The target is a BFN domain-containing protein from Caldivirga.

Target sequence: MPNQETTKDYLEAVVEGVYVTSTGAEAVMLLSTEEWGDFVLPIWIGMAEALSIQKAMGQTDFPRPLTHDLLVDILERLNATIEKVTIDALVDHTYTATIYLKDNRTGSQHYIDARPSDAVAVALRVNAPIFVANHLKQYTVSINELLGKSNQEEGEEGKSI

Starting binder: NRELRRRIRELIAEVRKLIKKVKNIDPDDEEEKREIFEEMEDLFSPFGQIVFDVEEEEEEEEDEEIQDLLEELKRLFVILLLLFEPKLQ

Modelled complex:
């Protein structure tokens, strides 16, 4: 099976961007993976969480520590490491995530249920990898898929499948 | 709620109009870019109100059509944001 990649349940992702509406009532985080090309996974999040992610990305200069900064500091003092975070599922219109925590004193693993926004916010601060469940591709969006006419140069004129 | 579905459909139509405008923008026309961005920002207040009203209405019973309309609206807003992706500031 020459085209059979290892079936991956999770794909490494990056935060493509975060947008906070001018009213401050809504915000959206966009996650991308190499495997999804120009498709991105939009996760609508709260204003405070969006600002925290923006700070972790270096896009804002809040003058004092945010809650996620404090959380990471506490984990470090307790000798715990965030190894990765995963965005796992959409359940009842709400995305779920898991923080993978290692207690370095005992070697114990802990799996903390979290909002995707919180998981991403802490992962960025400690440079932990972010993964998205591959089955979430069904919820992604692309400019080209929905607009249909702002074609990329892919030769859409009846050539590609 | 019939009124809520109507409001969502109306906002969907407004967002679709803006998507068309952005697709036809002259990339060198900074005034037109700013004008369209301001039009998009004007839609966030009614969008936020719709999200709030849907959450309030659906506490008792989920309306599949309202959820489908809201998901379409959300996807269209993301498309519009992606068209401004280099700068949304």
């Amino acid at each position: 099976m020459p085209n059979q990649e290892t079936t991956k349940d999770y794909l490494e992702a990056v935060v493509e961007g975060v947008y906070v509406t001018s009213t401050g009532a809504e915000a959206v985080m966009l996650l991308s993976t190499e495997e999804w090309g120009d498709f991105v996974l939009p996760i609508w999040i709260g204003m405070a969480e969006a600002l925290s992610i923006q700070k972790a990305m270096g896009q804002t200069d809040f003058p004092r520590p945010l809650t996620h900064d404090l959380l990471v500091d506490i984990l470090e003092r307790l000798n715990a490491t965030i190894e990765k975070v995963t965005i796992d599922a959409l359940v009842d219109h709400t995305y779920t995530a898991t923080i993978y925590l290692k207690d370095n004193r005992t070697g114990s693993q802990h799996y903390i249920d979290a909002r995707p926004s919180d998981a991403v916010a802490v992962a960025l601060r400690v440079n932990a990898p972010i993964f998205v469940a591959n089955h979430l591709k069904q919820y992604t969006v692309s400019i080209n898929e929905l607009l249909g006419k702002s074609n990329q140069e892919e030769g859409e004129e009846g050539k590609s499948i | 709620n019939r009124e809520l579905r109507r409001r969502i459909r109306e906002l969907i139509a407004e967002v679709r109009k803006l998507i068309k405008k952005v697709k036809n923008i002259d990339p060198d026309d900074e005034e037109e870019k700013r004008e369209i961005f301001e039009e998009m920002e004007d839609l966030f207040s009614p969008f936020g109100q719709i999200v709030f009203d849907v959450e309030e209405e659906e506490e008792e019973e989920e309306d599949e059509e309202i959820q489908d309309l809201l998901e379409e609206l959300k996807r269209l807003f993301v498309i519009l944001l992606l068209l401004f992706e280099p700068k949304l500031q």

All structures and binding effects here are computed predictions, untested by experiment.

## Variant 1: Arg75 and Ile79

Problem: Binder Arg75 hydrogen-bonds to the target's Thr140 backbone and touches its Val141, while binder Ile79 meets target Leu146. Is mutating arginine 75 to histidine and isoleucine 79 to glutamine favorable for binding?

Solution: No, it is predicted to be very unfavorable, with no reliable bound arrangement. Losing the hydrogen bond or making a greasy contact polar could be responsible.

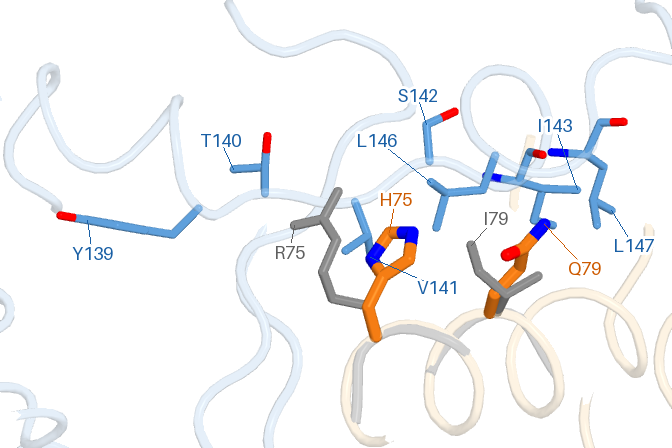
Arginine 75 to histidine and isoleucine 79 to glutamine, overlaid on the parent's pose near target Thr140, Val141 and Leu146, with old side chains gray, new ones orange and target residues blue. These views use one predicted model apiece and draw its polar contacts as dashes; the text follows the consensus of the predictions, so the two can differ.

## Variant 2: Met40, Phe44, Arg75 and Leu83

Problem: Binder Phe44, Arg75 and Leu83 touch target Thr21, Val141 and Leu147, respectively; Met40 has no steady partner. What do methionine 40 to tyrosine, phenylalanine 44 to leucine, arginine 75 to valine and leucine 83 to arginine do to binding?

Solution: They severely impair predicted binding, leaving the binder's placement uncertain. A charge beside the target's nonpolar Leu147 is one possible cause among several.

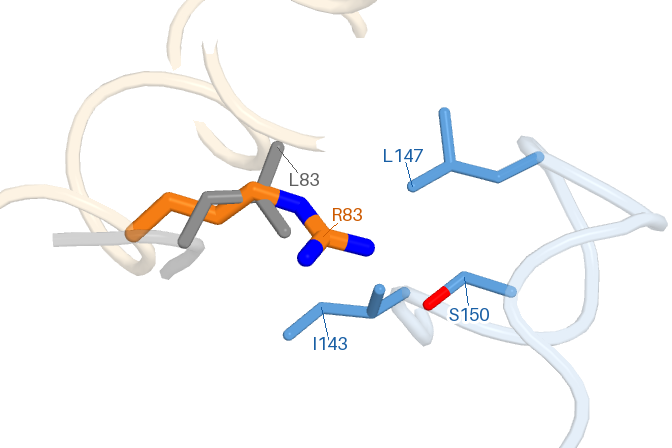
Leucine 83 to arginine, overlaid on the parent's pose near target Ile143 and Leu147.

## Variant 3: Phe77

Problem: Binder Phe77 rests against target Trp44. Does phenylalanine 77 to alanine compromise binding?

Solution: Yes, predicted binding suffers badly, and no convincing complex forms. A methyl group probably cannot replace the broad contact between two aromatic rings.

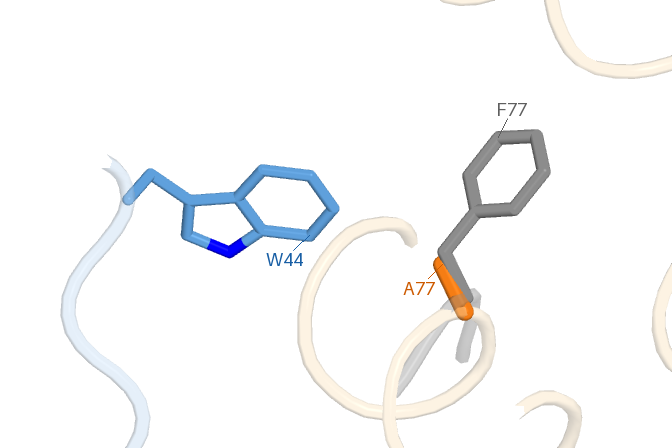
Phenylalanine 77 to alanine beside target Trp44.

## Variant 4: Arg2, Ile25, Glu41 and Leu82

Problem: Binder Glu41 and Leu82 touch target Ser22 and Ile143, respectively; Arg2 and Ile25 lack steady partners. Are arginine 2 to glutamate, isoleucine 25 to leucine, glutamate 41 to tyrosine and leucine 82 to methionine favorable together?

Solution: No, the prediction is far worse, with no dependable placement. Tyrosine might crowd the target's Ser22 loop, but no mutation can be singled out.

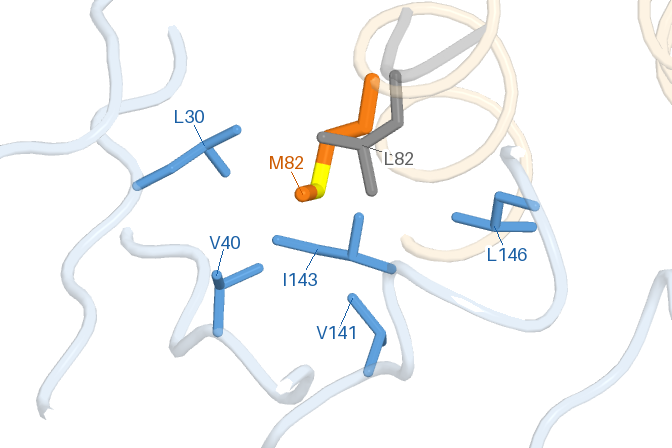
Leucine 82 to methionine near target Leu30, Val40 and Ile143.

## Variant 5: Phe44, Phe77, Leu82 and Leu83

Problem: These binder residues meet target Thr21, Trp44, Ile143 and Leu147, respectively. How do phenylalanine 44 to leucine, phenylalanine 77 to tryptophan, leucine 82 to phenylalanine and leucine 83 to valine affect binding?

Solution: They greatly impair modeled binding, and the binder finds no clear position. All four remain hydrophobic, suggesting that shape matters too.

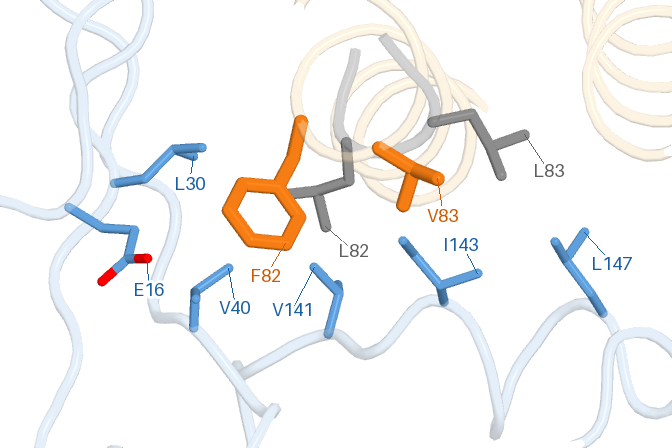
Leucine 82 to phenylalanine and leucine 83 to valine, overlaid on the parent's pose near target Leu30, Ile143 and Leu147.

## Variant 6: Gln67 and Pro86

Problem: Binder Gln67 lies against target His93, while Pro86 makes no lasting contact. Do glutamine 67 to methionine and proline 86 to lysine compromise binding?

Solution: They don't; they strengthen predicted binding, and this becomes the parent sequence. Met67 keeps the contact with target His93, and Lys86 grazes target Ile143. The binder shifts, its Glu85 replacing its Leu88 against target Tyr19. Methionine may pack better, or removing proline may steady the third helix.

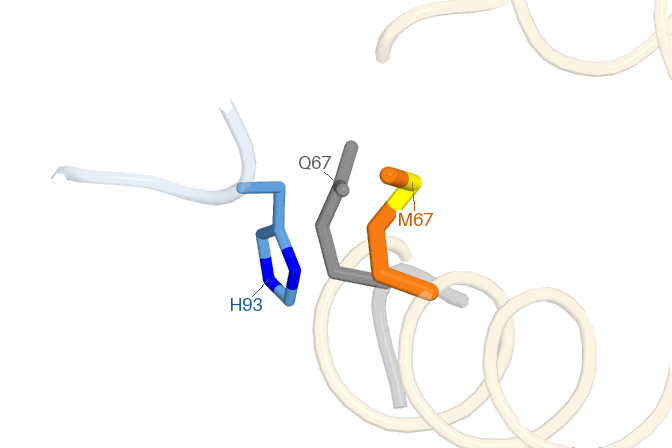
Glutamine 67 to methionine beside target His93.

## Variant 7: Asp68 and Val78

Problem: Binder Val78 sits against target Pro42, Trp44 and Val141; binder Asp68 has no regular partner. Are aspartate 68 to asparagine and valine 78 to threonine favorable?

Solution: They are predicted to be neutral, so the parent sequence stays. Asn68 brushes target His93, while Thr78 touches target Pro42 and hydrogen-bonds to Trp44. That bond may offset lost hydrophobic contact.

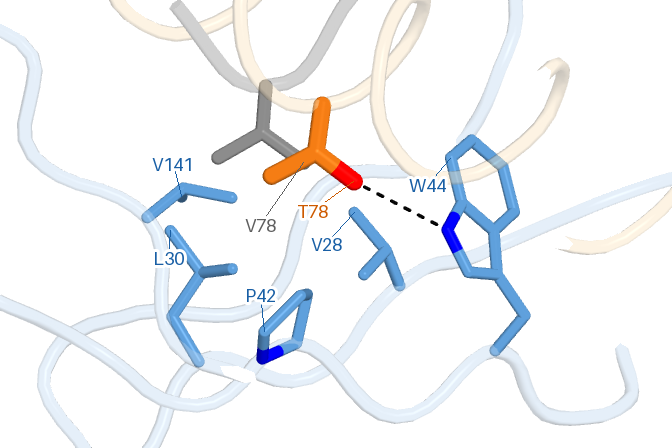
Valine 78 to threonine near target Pro42, Trp44 and Val141.

## Variant 8: Lys23 and Leu76

Problem: Neither binder residue consistently touches the target. What do lysine 23 to glutamine and leucine 76 to isoleucine do to binding?

Solution: They impair predicted binding and are dropped. Gln23 gains a contact with target Leu147, which doesn't explain the decline.

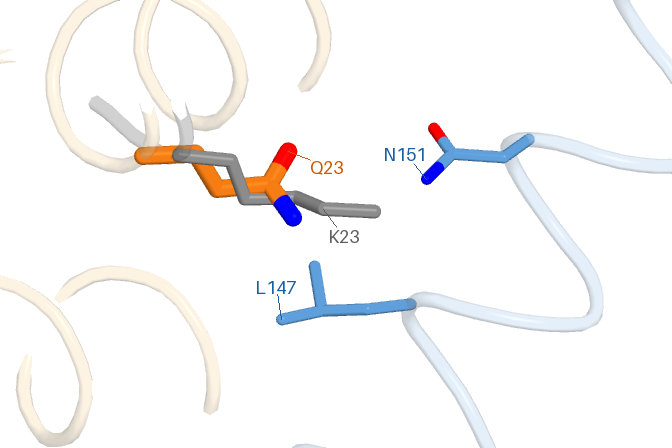
Lysine 23 to glutamine near target Leu147 and Asn151.

## Variant 9: Glu59, Leu82, Phe84 and Glu85

Problem: Binder Leu82 touches target Leu30 and Ile143, and binder Glu85 meets target Tyr19; the other two lack steady partners. Do glutamate 59 to alanine, leucine 82 to methionine, phenylalanine 84 to arginine and glutamate 85 to aspartate compromise binding?

Solution: No, computed binding strengthens, and all four join the parent sequence. Met82 additionally reaches target Tyr19 and Leu147, Arg84 hydrogen-bonds to the target's Val20 backbone, and Asp85 stays on target Tyr19.

As the binder shifts, its Lys23 bonds to the target's Leu146 backbone, and its Leu81 and Lys86 meet target Tyr19 and Leu147, respectively. This wider footprint may explain the gain, though no single mutation can claim it.

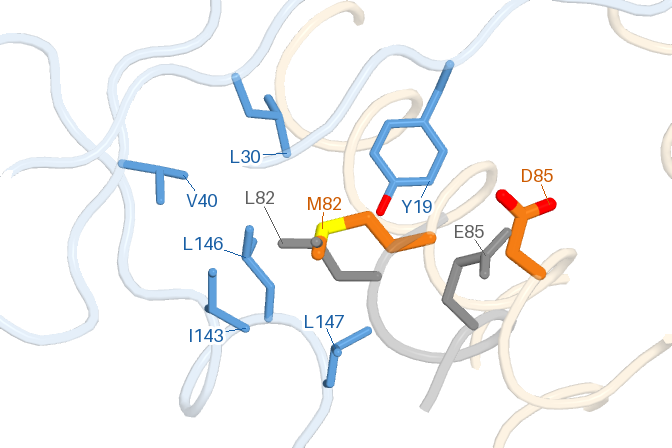
Leucine 82 to methionine and glutamate 85 to aspartate near target Tyr19, Leu30 and Ile143.

## Variant 10: Arg75

Problem: Binder Arg75 now just leans on target Val141. Is arginine 75 to asparagine a favorable change?

Solution: Yes, the prediction is favorable, and the mutation is kept. Asn75 touches the same residue, so the contacts offer no clear explanation.

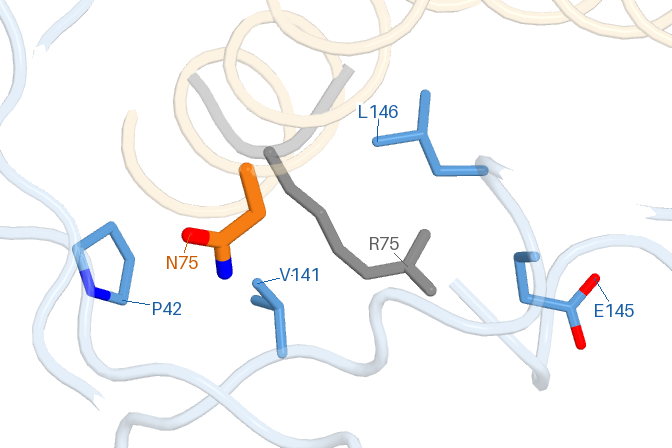
Arginine 75 to asparagine near target Pro42 and Val141.

## Variant 11: Leu83 and Lys87

Problem: These binder residues only skim target Leu146 and Leu147, respectively. How do leucine 83 to valine and lysine 87 to isoleucine affect binding?

Solution: They improve predicted binding and are carried forward. Val83 settles against target Ile143, and Ile87 lightly touches target Ile143 and Leu147. Binder Val22 and Lys23 gain packing with target Leu147, and binder Phe47 with target Thr21, although Met82 leaves target Tyr19. The pair probably fits the target's hydrophobic helix better.

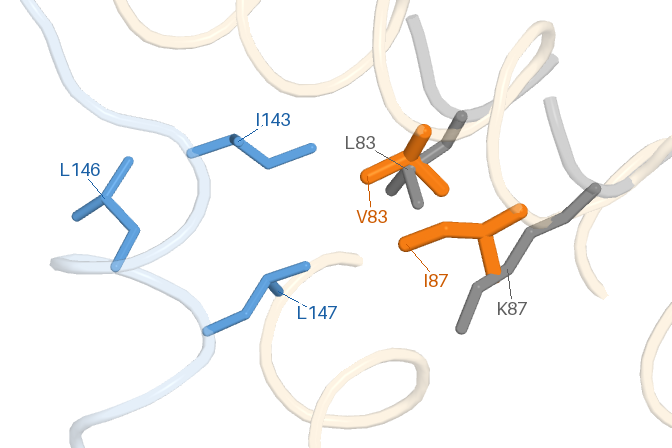
Leucine 83 to valine and lysine 87 to isoleucine beside target Ile143, Leu146 and Leu147.

## Variant 12: Asn75 and Arg84

Problem: Binder Asn75 touches target Val141, and binder Arg84 bonds to the target's Val20 backbone. Do asparagine 75 to leucine and arginine 84 to leucine compromise binding?

Solution: Yes, expected binding drops sharply, with no trustworthy complex. Leucine's side chain cannot form arginine's hydrogen bond, a plausible cause, though position 75 may contribute.

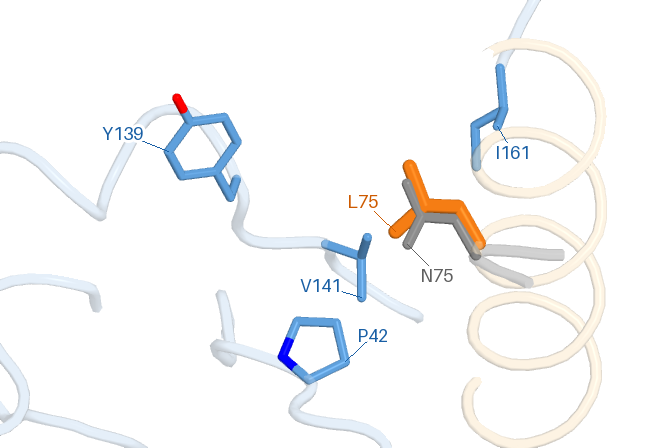
Asparagine 75 to leucine, overlaid on the parent's pose near target Pro42, Tyr139 and Val141.

## Variant 13: Glu71 and Val78

Problem: Binder Glu71 grazes target Tyr139, while binder Val78 contacts target Leu30, Pro42 and Trp44. Are glutamate 71 to aspartate and valine 78 to threonine favorable?

Solution: Yes, predicted binding improves, and both enter the parent sequence. Thr78 again touches target Pro42 and hydrogen-bonds to Trp44. Binder Asp71 and Glu64 bond to target His93, and binder Arg84 to target Ser22. Since Thr78 belonged to a neutral pair earlier, these other bonds may make the difference.

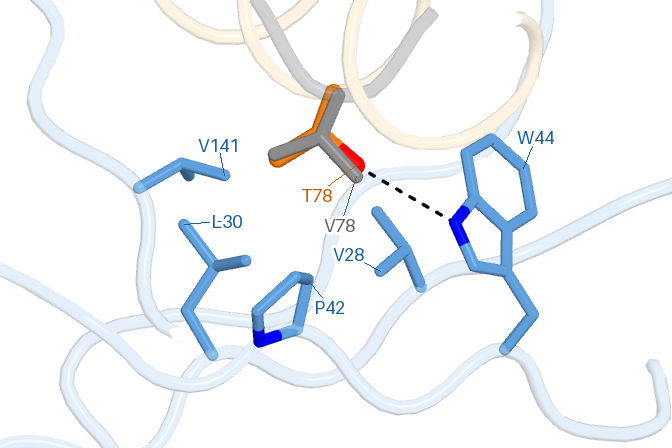
Valine 78 to threonine near target Leu30, Pro42 and Trp44.

## Variant 14: Arg16 and Asp68

Problem: These binder residues brush target Ile161 and His93, respectively. What do arginine 16 to histidine and aspartate 68 to asparagine do to binding?

Solution: They have essentially no predicted effect and are not kept. His16 makes no steady contact, and Asn68 still skims target His93. Both positions seem peripheral.

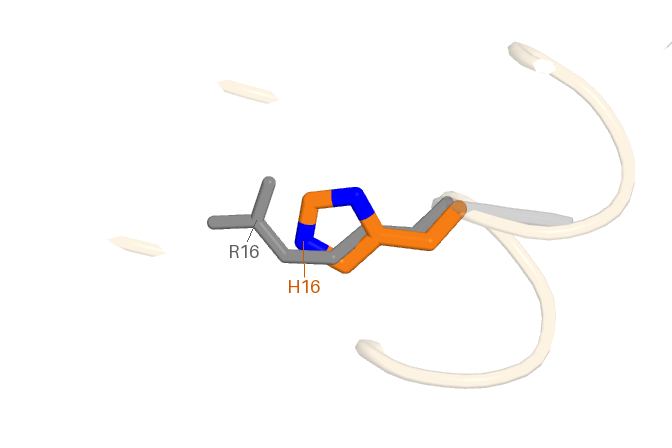
Arginine 16 to histidine, with the parent overlaid on the new pose and no target residue close enough to draw.

## Variant 15: Ile19

Problem: Ile19, in the binder's first helix, rests on target Leu146. Does isoleucine 19 to threonine compromise binding?

Solution: No, predicted binding is about the same, and the parent sequence stays. The contact disappears, suggesting that it contributes little.

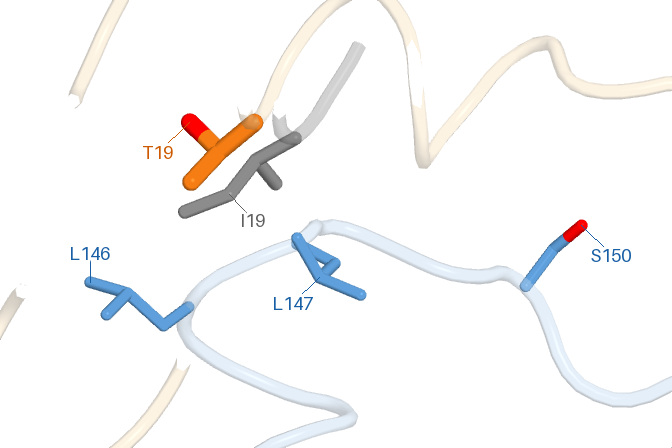
Isoleucine 19 to threonine near target Leu146 and Leu147.

## What the predictions favor

The best design is variant 13, with a confidently modeled interface and far better predicted binding than the start.

Final binder: NRELRRRIRELIAEVRKLIKKVKNIDPDDEEEKREIFEEMEDLFSPFGQIVFDVEEEEAEEEDEEIMDLLDELKNLFTILLMVRDKILQ

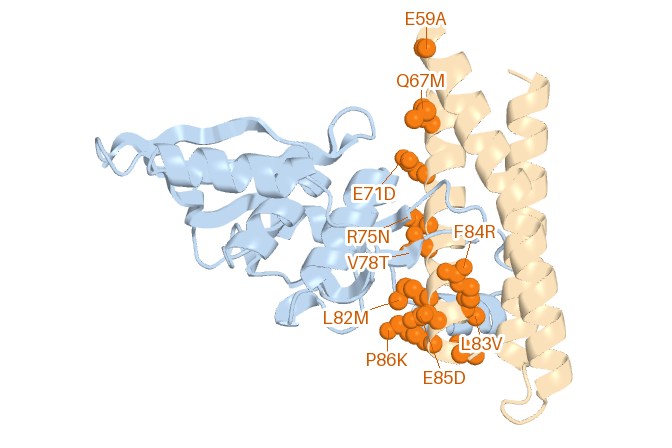
The final complex, with the target pale blue, the binder pale orange and side chains that differ from the start as orange spheres.

The predictions favor a largely hydrophobic center on the binder's third helix, supported by its second helix's Phe44 and Phe47 at target Thr21. The clearest requirement is a large side chain, here phenylalanine, at binder position 77 against target Trp44. Binder Ile79, Met82 and Val83 cover the target's Leu30, Val40, Val141, Ile143 and Leu146, while binder Leu81 meets target Tyr19. Context matters, since Met82 and Val83 also appear in much poorer variants.

Around that center, the favored binder residues are polar: Asp71 and Glu64 bonding to target His93, Arg84 to target Val20 and Ser22, and Asn75, which beats arginine as a lone change. Position 78 accepts valine or threonine. Met67, Lys86 and Ile87 are favored too, though only tested in combinations.

The predictions argue against trimming Phe77 to alanine. More tentatively, because these mutations came in groups, they disfavor glutamine at binder position 79, arginine at 83, leucine at 44 or 84, extra aromatic bulk at 41, 77 or 82, and histidine, valine or leucine at 75.